The most distinctive feature of this site is an arginine on a target loop, a lone positive charge that two light-chain aspartates reach for at once. Around it lie a tryptophan and a glutamate on the same loop, a strand edge ending in two histidines, and a greasy patch near the start of the chain. The target is the ClpX-type ZB domain-containing protein from a Phycisphaerae bacterium, and the binder is an antibody Fv, a heavy-chain and a light-chain variable domain. All structures and outcomes here are computed, not measured: they are what a prediction model expects, and real binding may differ.

Target sequence: MHRPGSDPQDMQPTDFLCDFCERPWSERTPFIEGHHGSCICGDCLSLAIVERRGGGTASSGSCTMCLEHREDLRWRSPRRDASICDRCIDQATTVFGKDRSIDWSPPAA

Starting binder, heavy chain then light chain: VH: EVQLVESGGGLVQPGGSLRLSCAASGFTFSFAAMHWVRQAPGKGLEWVGAIALYSGATNYADSVKGRFTISADTSKNTAYLQMNSLRAEDTAVYYCARVSHASSFGPFSYWGQGTLVTVSS VL: DIQMTQSPSSLSASVGDRVTITCRASQVIDDFLAWYQQKPGKAPKLLIYAADRLQSGVPSRFSGSGSGTDFTLTISSLQPEDFATYYCQQRRVNRWTFGQGTKVEIK

Co-folded model of the target and the binder:
């Protein structure tokens, strides 16, 4: 999501916030941008992967990242009204694993 | 693997126009930003401008604002730099550079090999 | 715009020397700083991001330090392939300003 008061004609890195924890964009933890300016940071993605192993939860509404409604298990943020579906978790993990500019690894099993 | 290839450089007279292309492969084009960086002969690096590929938002250095336009065609994985009203001080090697697949911002981790633009009578 | 000032503009060194290059920002940029290496006729190559994070595939003799306005690139033991020009770049605000460069030459 975009920080309130950001200028859409002159966006700065810290005007991009993680939809799941509200942390601003950082070069120390990579971000993935989804549909309609949605973002998940690497730390929230790691937490989603770990908590998905515990079964996840059904969620009402759409996935924050892809905006689709599915019967997939979802990870819900403990901090915000945001959720990410299994497909988006898998896609984000693949993108981070393939990009040499991204210093992130999935959490150990 | 990620590859960036610039093309379209050449010799042009002052006041002329030229369009550069940056063809990209090996990543999902629509979730990143493409940047143009130039280097005059014997000089340092100068950021020229960028396009955020997901939103289409653009930004430019003051030295080129109003004369240069950046666009992209995501179906062709290609970014463009339209240069108008060219001046001698625009003579440079023009690089395209890319940030990570996942963000509009990030380090310039991928660079093309550059294309030379010479503005001379 | 944020001005980035590198020191020195050039230096001469021998293989095996410890080389230190500094970069100063005109405004606080936190840790939003990158270092690039460029060899003649080649595109720049990313070495360091977030002031102190080593890019994948970059030798461990390269290191970065600093935050705020003052930053340092260090080459712990200079190798023949390290003779190049080095640029810092701020990445805190739009217009992603580069330093003027530091040329490292063989002594």
């Amino acid at each position: 999501m975009h920080r309130p008061g950001s200028d859409p004609q002159d966006m700065q890195p810290t005007d991009f916030l993680c939809d799941f924890c509200e942390r601003p964009w950082s070069e120390r933890t990579p971000f993935i941008e989804g549909h309609h300016g949605s973002c998940i940071c690497g730390d929230c993605l790691s937490l989603a992967i770990v908590e998905r192993r515990g079964g996840g939860t059904a969620s009402s509404g759409s996935c924050t990242m892809c905006l689709e409604h599915r019967e997939d298990l979802r990870w819900r943020s403990p901090r915000r009204d945001a959720s990410i579906c299994d497909r988006c978790i898998d896609q984000a993990t693949t993108v981070f694993g393939k990009d040499r500019s991204i210093d992130w690894s999935p959490p150990a099993a | 693997e990620v590859q960036l290839v610039e093309s379209g450089g050449g010799l042009v007279q002052p006041g002329g126009s030229l369009r550069l292309s940056c063809a990209a492969s090996g990543f999902t084009f629509s979730f990143a930003a493409m940047h143009w960086v130039r280097q005059a002969p014997g000089k340092g690096l100068e950021w020229v401008g960028a396009i955020a590929l997901y939103s289409g938002a653009t930004n430019y250095a003051d030295s080129v604002k109003g004369r240069f336009t950046i666009s992209a065609d995501t179906s062709k994985n290609t970014a463009y730099l339209q240069m108008n009203s060219l001046r001698a001080e625009d003579t440079a090697v023009y690089y395209c550079a890319r940030v990570s697949h996942a963000s509009s911002f990030g380090p310039f981790s991928y660079w093309g090999q550059g294309t030379l633009v010479t503005v001379s009578s | 715009d944020i001005q980035m000032t590198q020191s020195p503009s050039s230096l001469s060194a021998s293989v095996g020397d410890r080389v230190t290059i500094t970069c100063r920002a005109s405004q606080v940029i936190d840790d939003f700083l990158a270092w690039y290496q460029q060899k003649p006729g080649k595109a720049p190559k990313l070495l360091i991001y977030a002031a102190d994070r080593l890019q994948s595939g970059v030798p461990s003799r390269f290191s970065g330090s600093g935050s705020g306005t003052d930053f340092t690139l260090t080459i712990s033991s200079l190798q023949p392939e390290d003779f190049a020009t080095y640029y810092c770049q701020q990445r805190r605000v739009n217009r992603w300003t580069f330093g003027q460069g530091t040329k490292v030459e063989i002594k």

Residues are numbered sequentially along each chain. The arginine is target Arg28, held in the starting model by light-chain Asp31 and Asp52. Heavy-chain CDR3 covers target Glu33, Asp99 and the greasy patch of Pro13, Phe16 and Trp25. Each variant below is compared with the baseline, meaning the best design so far.

Q: Up, down, or flat: predicted binding after heavy-chain p.Phe105Val?

A: Up, the model says, and this variant becomes the baseline. Phe105, in CDR3, packs on target Gln12, Pro13, Phe16 and Trp25. Val105 gives up Gln12 but stays on the other three. A smaller greasy side chain probably suits this patch better. Nearby, heavy-chain Phe29 and Phe31 gain packing, while Tyr54 loses some of its contacts.

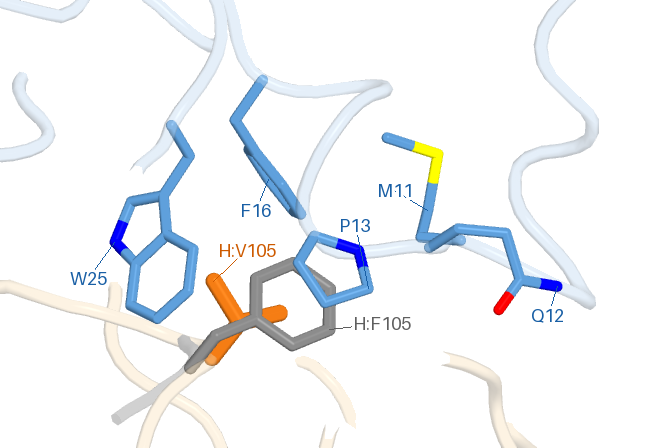
Heavy-chain p.Phe105Val beside target Pro13, Phe16 and Trp25, with the old side chain gray, the new one orange and target residues blue. Each close-up shows one of several predicted models, with close polar atoms joined by dashes; the text counts only contacts that most of the models share.

Q: Would light-chain p.Asp52Tyr strengthen how the binder grips the target?

A: No, it is predicted to weaken the grip, so the baseline stands. Asp52, in CDR2, forms a salt bridge with target Arg28. Tyr52 replaces it with a hydrogen bond and packing on the same arginine. The likely cost is the lost negative charge, which a neutral ring cannot supply.

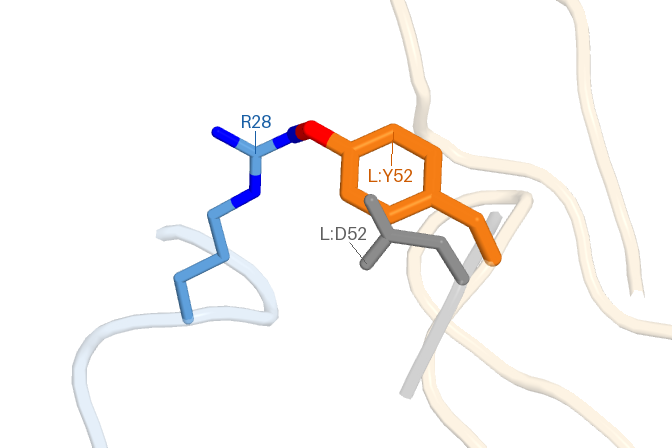
Light-chain p.Asp52Tyr at target Arg28.

Q: How does the heavy-chain p.His101Gly variant bind the target compared with the baseline?

A: More tightly, by prediction, and it is carried forward. His101, in CDR3, packs on target Val95 and Asp99, and its backbone hydrogen-bonds to Asp99. Gly101 keeps only the backbone bond. The histidine side chain was perhaps dispensable, though lost packing alone cannot explain a gain. Around it, heavy-chain Ser100 picks up a hydrogen bond to target Ser101, and Tyr110 packs on that same serine.

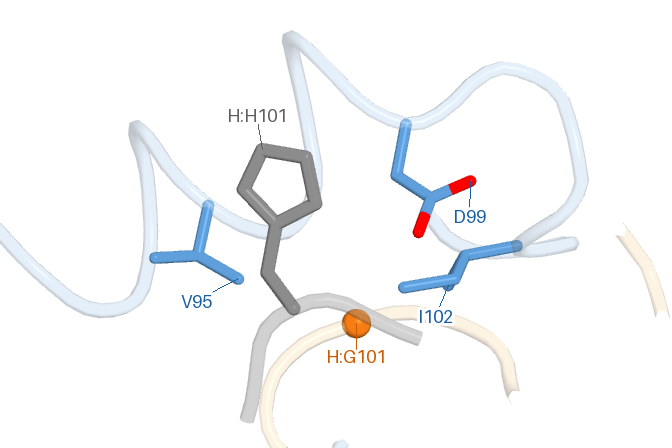
Heavy-chain p.His101Gly near target Val95, Asp99 and Ile102.

Q: Suppose light-chain p.Phe32Tyr were present. Would this binder become a poorer binder of the target?

A: Yes, a poorer one in the model, and the replacement is dropped. Phe32, in CDR1, packs on target Thr14, Trp25 and Glu27. Tyr32 keeps Trp25 and Glu27 but trades Thr14 for Ser26. The added hydroxyl gains no predicted hydrogen bond to the target, so it may simply be a polar group with little to do in a mostly packed spot.

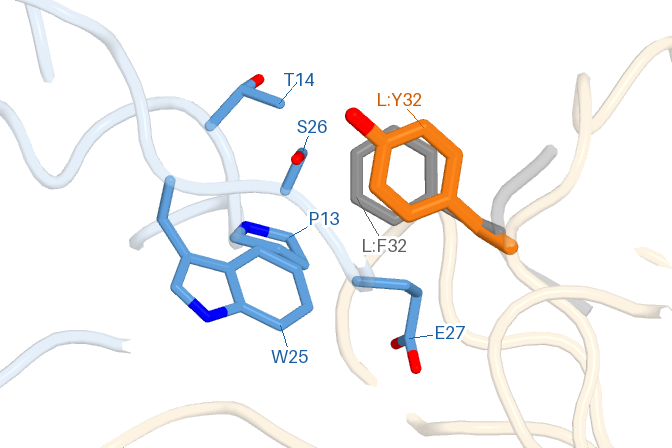
Light-chain p.Phe32Tyr among target Thr14, Trp25, Ser26 and Glu27.

Q: Is the predicted binding of the binder lower or higher after heavy-chain p.Ser55Asn?

A: Lower, so the baseline is kept. Ser55, in CDR2, has no lasting contact with the target, and Asn55 only grazes Pro8. Elsewhere, heavy-chain Ser100 stops packing on target Ile102 and Tyr110 stops packing on Ser101, while Ser103 gains a hydrogen bond to Glu33. These mixed shifts do not explain the result.

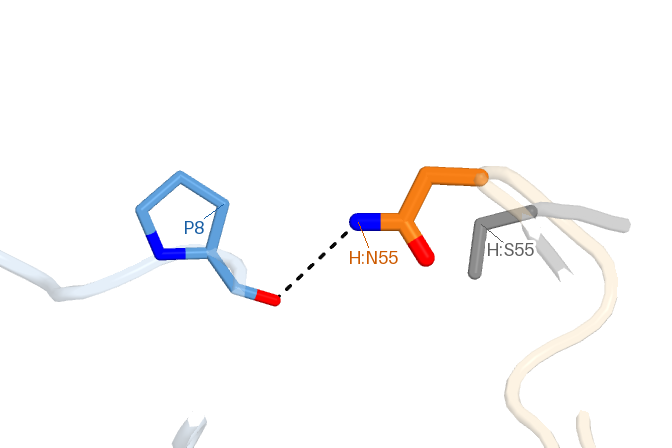
Heavy-chain p.Ser55Asn at target Pro8.

Q: Is binding to the target preserved, improved, or reduced following heavy-chain p.Thr28Glu together with p.Ser100Gly?

A: Improved, according to the prediction, and both replacements join the baseline. Position 28, in CDR1, has no steady target contact before or after. In CDR3, Ser100 hydrogen-bonds to target Ser101 and packs on Ile102; Gly100 leaves only glancing contact with Asp99, Ser101 and Ile102. The contacts do not account for the gain, and the pair cannot be separated, so neither replacement earns the credit.

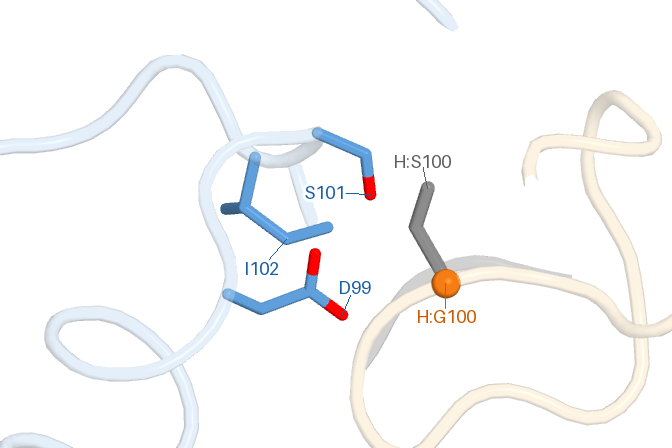
Heavy-chain p.Ser100Gly near target Asp99, Ser101 and Ile102.

Q: Up, down, or flat: predicted binding after heavy-chain p.Phe29Ser?

A: Flat, and the baseline stays as it was. Phe29, in CDR1, makes no steady contact in the current model, and Ser29 merely brushes target Val95. Heavy-chain Glu28 now forms a salt bridge with target Lys98, but no net benefit is predicted. With so little contact to lose at position 29, a neutral result is unsurprising.

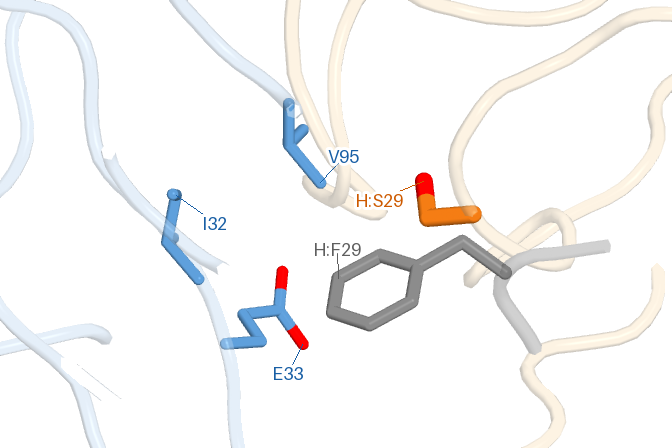
Heavy-chain p.Phe29Ser near target Ile32, Glu33 and Val95.

Q: Would heavy-chain p.Phe31Pro with p.Asn59Ser strengthen how the binder grips the target?

A: No, the pair is predicted to weaken it, and neither is kept. Phe31, in CDR1, packs on target Glu33, Gly34 and His35; Pro31 has no steady contact. Asn59, in CDR2, uses its side chain to hydrogen-bond to the backbone of target Gln9; Ser59 only skims that residue. Both losses fit a weaker grip, but the share of each is unknown.

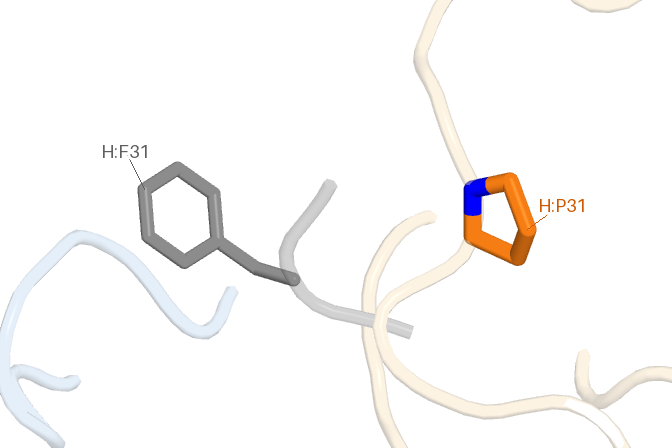
Heavy-chain p.Phe31Pro, with the old binder laid onto the new model and no target residue close enough to be drawn.

Q: How does the heavy-chain p.Ser103Thr variant bind the target compared with the baseline?

A: Far more weakly, by prediction, so it is set aside. Ser103, in CDR3, sits lightly against target Trp25, Phe31 and Glu33. Thr103 packs on Phe31 and Glu33, yet heavy-chain Tyr54 loses its hydrogen bond to target His35. More local contact does not help here; the extra bulk may crowd a tight spot.

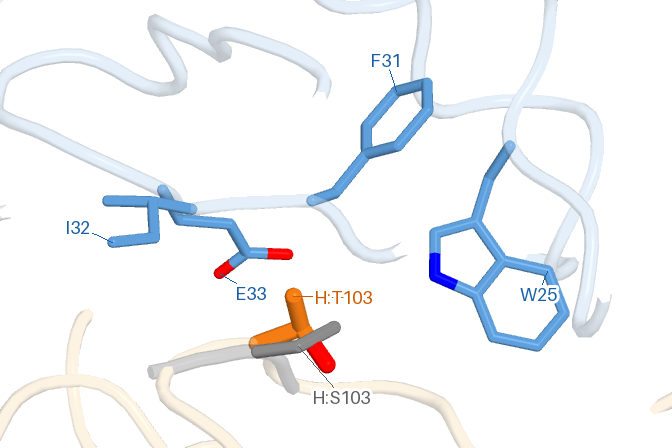
Heavy-chain p.Ser103Thr by target Trp25, Phe31, Ile32 and Glu33.

Q: Suppose light-chain p.Arg53Lys were present. Would this binder become a poorer binder of the target?

A: No, about as good as before in the model, and the baseline is unchanged. Arg53, in CDR2, packs on target Arg28 despite the like charge and forms a salt bridge with Asp103. Lys53 keeps both the packing and the salt bridge. Retaining the positive charge near Asp103 probably explains the neutral result.

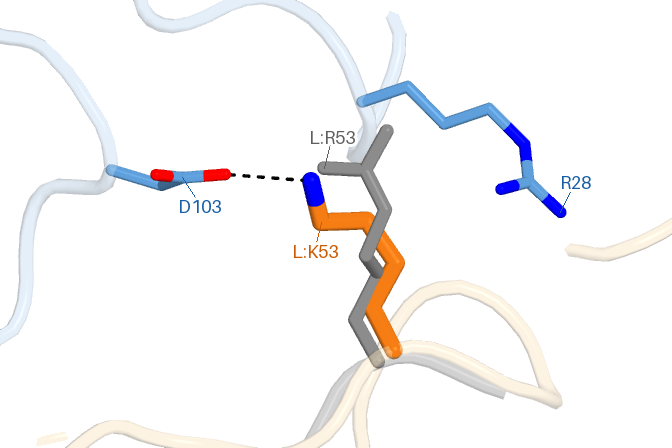
Light-chain p.Arg53Lys between target Arg28 and Asp103.

Q: Is the predicted binding of the binder lower or higher after heavy-chain p.Tyr54Asn with p.Tyr110Val?

A: Lower, by a wide margin, and the baseline holds. Tyr54, in CDR2, packs on target His35 and His36 and hydrogen-bonds to the His35 side chain and the His36 backbone; Asn54 has just a hydrogen bond to Glu33. Tyr110, in CDR3, hydrogen-bonds to target Asp99 and packs on it and Ser101; Val110 has no steady contact. Losing two aromatic, hydrogen-bonding side chains plausibly hurts, but the damage cannot be divided between them.

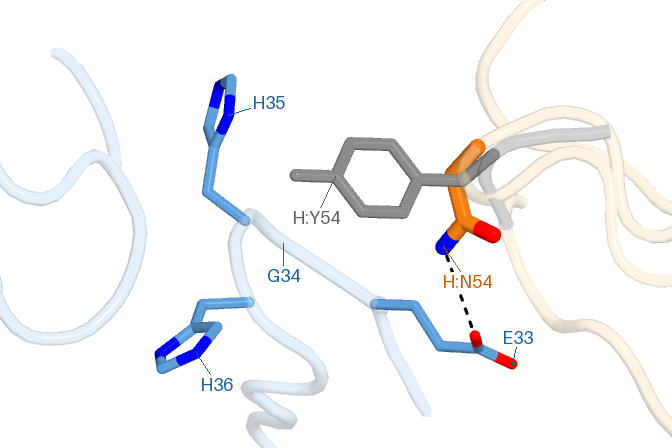
Heavy-chain p.Tyr54Asn at target Glu33, Gly34, His35 and His36.

Q: Is binding to the target preserved, improved, or reduced following heavy-chain p.Gly101Val with p.Ser103Thr?

A: Greatly reduced, the model predicts, so neither enters the baseline. Gly101 offers its backbone to target Asp99 in a hydrogen bond. Val101 loses that bond and packs on Pro30 and Ile102 instead. Thr103 again packs on target Phe31 and Glu33. Since p.Ser103Thr alone is already predicted to be very harmful, the effect of Val101 stays unresolved.

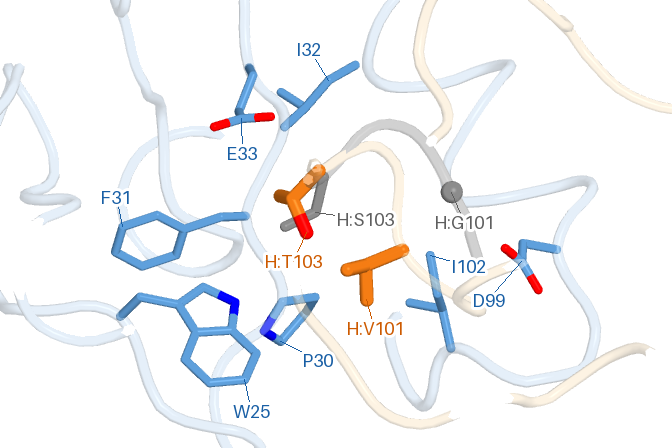
Heavy-chain p.Gly101Val and p.Ser103Thr near target Pro30, Phe31, Glu33, Asp99 and Ile102.

Q: Up, down, or flat: predicted binding after light-chain p.Gln55Leu with p.Arg92Tyr?

A: Down, and sharply; the baseline remains. Gln55, in CDR2, packs on target Ser101, and Leu55 adds Arg100. Arg92, in CDR3, hydrogen-bonds to target Thr14, whereas Tyr92 only skirts Pro13. The lost hydrogen bond is a plausible contributor, but the two replacements were not tested apart.

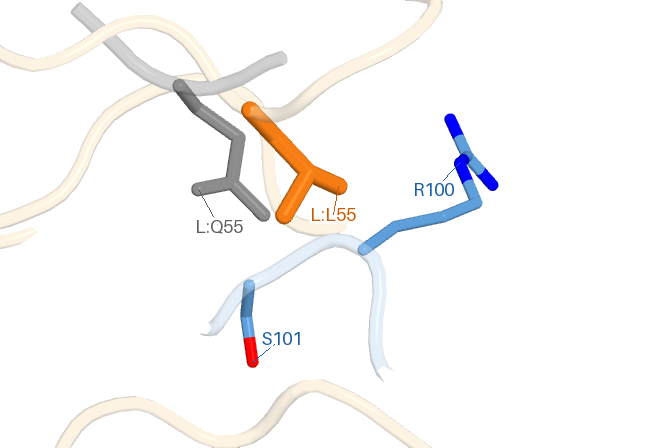
Light-chain p.Gln55Leu at target Arg100 and Ser101.

Q: Would heavy-chain p.Ala57Ile with p.Ser103Gly strengthen how the binder grips the target?

A: No, the pair is predicted to weaken the grip and is not kept. Position 57, in CDR2, barely meets target Pro8 with either side chain. Gly103 retains faint contact with target Phe31 and Glu33 but not Trp25. Heavy-chain Phe31 also stops packing on target Glu33 and His35, which may matter more. Neither replacement can be blamed alone.

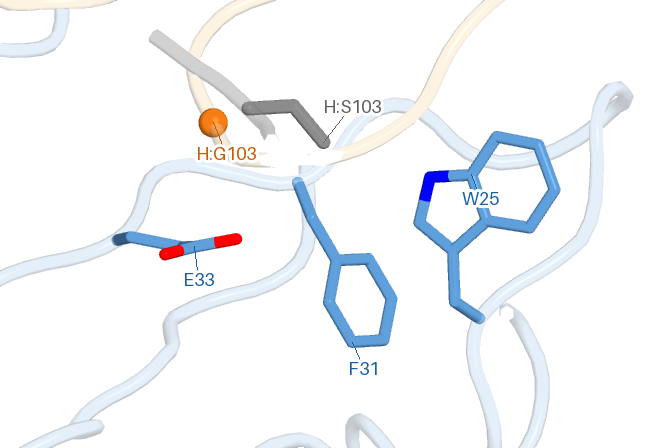
Heavy-chain p.Ser103Gly by target Trp25, Phe31 and Glu33.

Q: How does the light-chain p.Ala50Trp variant bind the target compared with the baseline?

A: Far more weakly, by prediction, and it is rejected. Ala50, in CDR2, packs on target Glu27 and Arg28, and its backbone hydrogen-bonds to both. The model cannot place Trp50 with any confidence, so its contacts are unknown. A likely reason is size: this close approach has little room for a large ring system.

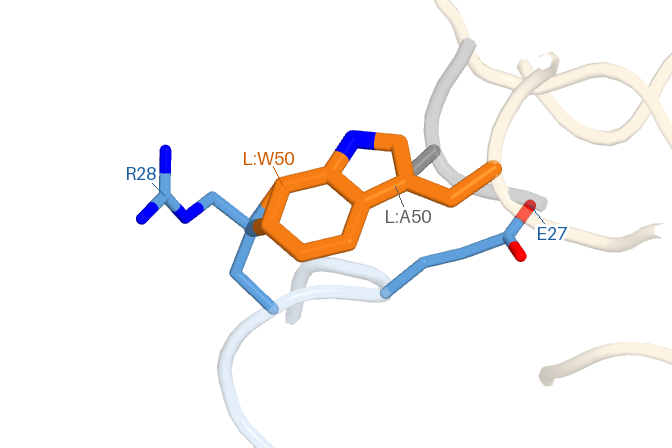
Light-chain p.Ala50Trp at target Glu27 and Arg28.

Q: Suppose heavy-chain p.Ser104Arg were present. Would this binder become a poorer binder of the target?

A: Yes, a much poorer one in the model, so the baseline stays. Ser104, in CDR3, hydrogen-bonds to target Glu33 through both backbone and side chain. Arg104 keeps the backbone bond, adds a salt bridge to Glu33 and packs on Phe16. Matching the charge is evidently not enough, perhaps because the long side chain is too bulky here; heavy-chain Phe31 and Tyr54 each lose a contact.

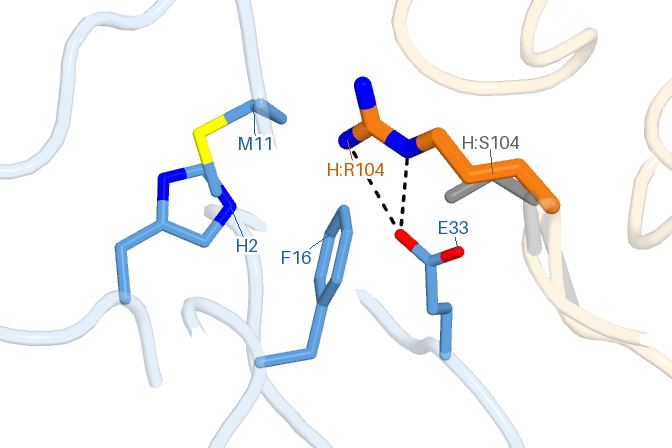
Heavy-chain p.Ser104Arg near target His2, Met11, Phe16 and Glu33.

Q: Is the predicted binding of the binder lower or higher after light-chain p.Asp31Asn?

A: Much lower, and the replacement is not carried forward. Asp31, in CDR1, forms a salt bridge with target Arg28. Asn31 is nearly the same size but neutral, and it only grazes Glu27 and Arg28. The missing charge is the likeliest cause. Light-chain Ala50 also loses its packing on, and backbone hydrogen bond to, Arg28.

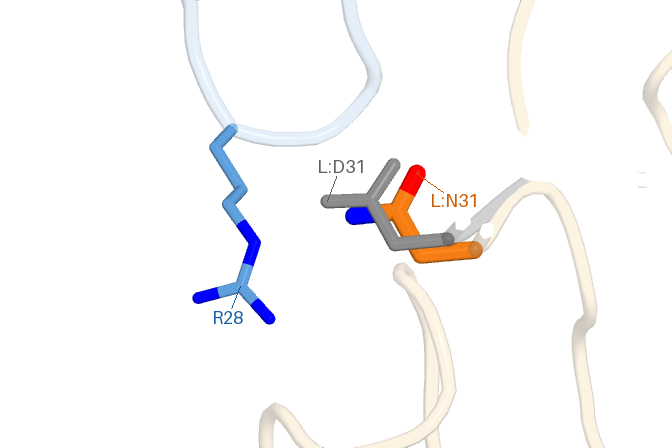
Light-chain p.Asp31Asn at target Arg28.

Q: Is binding to the target preserved, improved, or reduced following heavy-chain p.Gly100Tyr?

A: Strongly reduced, by prediction, and the baseline is retained. Gly100, in CDR3, touches target Asp99, Ser101 and Ile102 only lightly. Tyr100 packs on Val95, Phe96, Asp99 and Ile102 and hydrogen-bonds to the Phe96 backbone. Those gains coincide with heavy-chain Phe31 losing its packing on target Glu33, Gly34 and His35, so the bulky ring may disturb the neighboring fit.

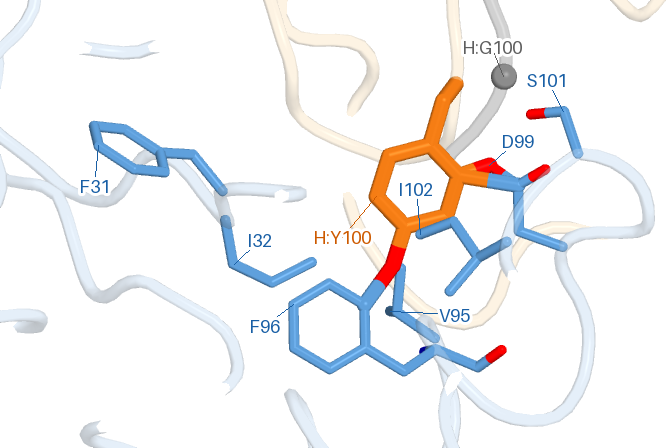
Heavy-chain p.Gly100Tyr near target Val95, Phe96, Asp99 and Ile102.

The best design overall carries four heavy-chain replacements, p.Thr28Glu, p.Ser100Gly, p.His101Gly and p.Phe105Val, and is predicted to bind far better than the starting binder.

Final binder, heavy chain then light chain: VH: EVQLVESGGGLVQPGGSLRLSCAASGFEFSFAAMHWVRQAPGKGLEWVGAIALYSGATNYADSVKGRFTISADTSKNTAYLQMNSLRAEDTAVYYCARVGGASSVGPFSYWGQGTLVTVSS VL: DIQMTQSPSSLSASVGDRVTITCRASQVIDDFLAWYQQKPGKAPKLLIYAADRLQSGVPSRFSGSGSGTDFTLTISSLQPEDFATYYCQQRRVNRWTFGQGTKVEIK

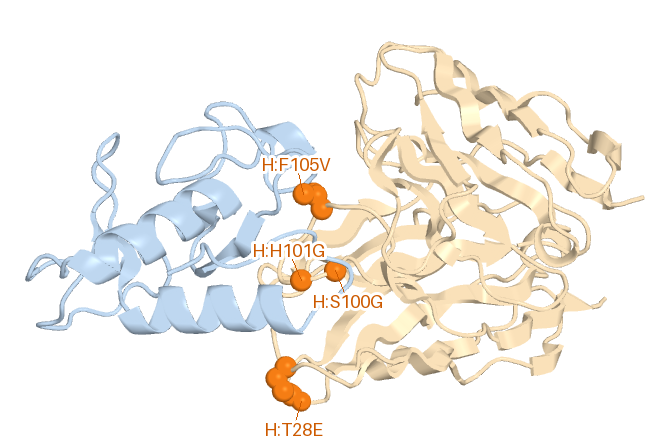
The whole final complex, with the target pale blue, the binder pale orange and the replaced side chains as orange spheres.

So what does this target want from a binder? Around Arg28, the predictions favor negative charge: aspartate at light-chain 31 and 52, where neutral stand-ins fare worse. Light-chain 50 favors something small, and light-chain 32 favors phenylalanine over tyrosine. Light-chain 53 accepts either arginine or lysine opposite Asp103.

On the heavy chain, a compact greasy side chain at 105 suits Pro13, Phe16 and Trp25. Serine is favored at 104, beside Glu33, and at 103, where threonine is clearly disfavored and glycine was tried only alongside another change. Glycine at 101 outperforms histidine; at 100 it outperforms tyrosine, while its advantage over serine is entangled with the change at 28.

The aromatic residues at heavy-chain 31, 54 and 110, with Asn59 and light-chain Arg92, look worth keeping for their contacts, though each was changed only in combination. What the predictions most advise against is removing charge facing Arg28, or forcing bulk into the close-fitting spots at light-chain 50 and heavy-chain 100, 103 and 104, even when the larger side chain appears to make more contacts.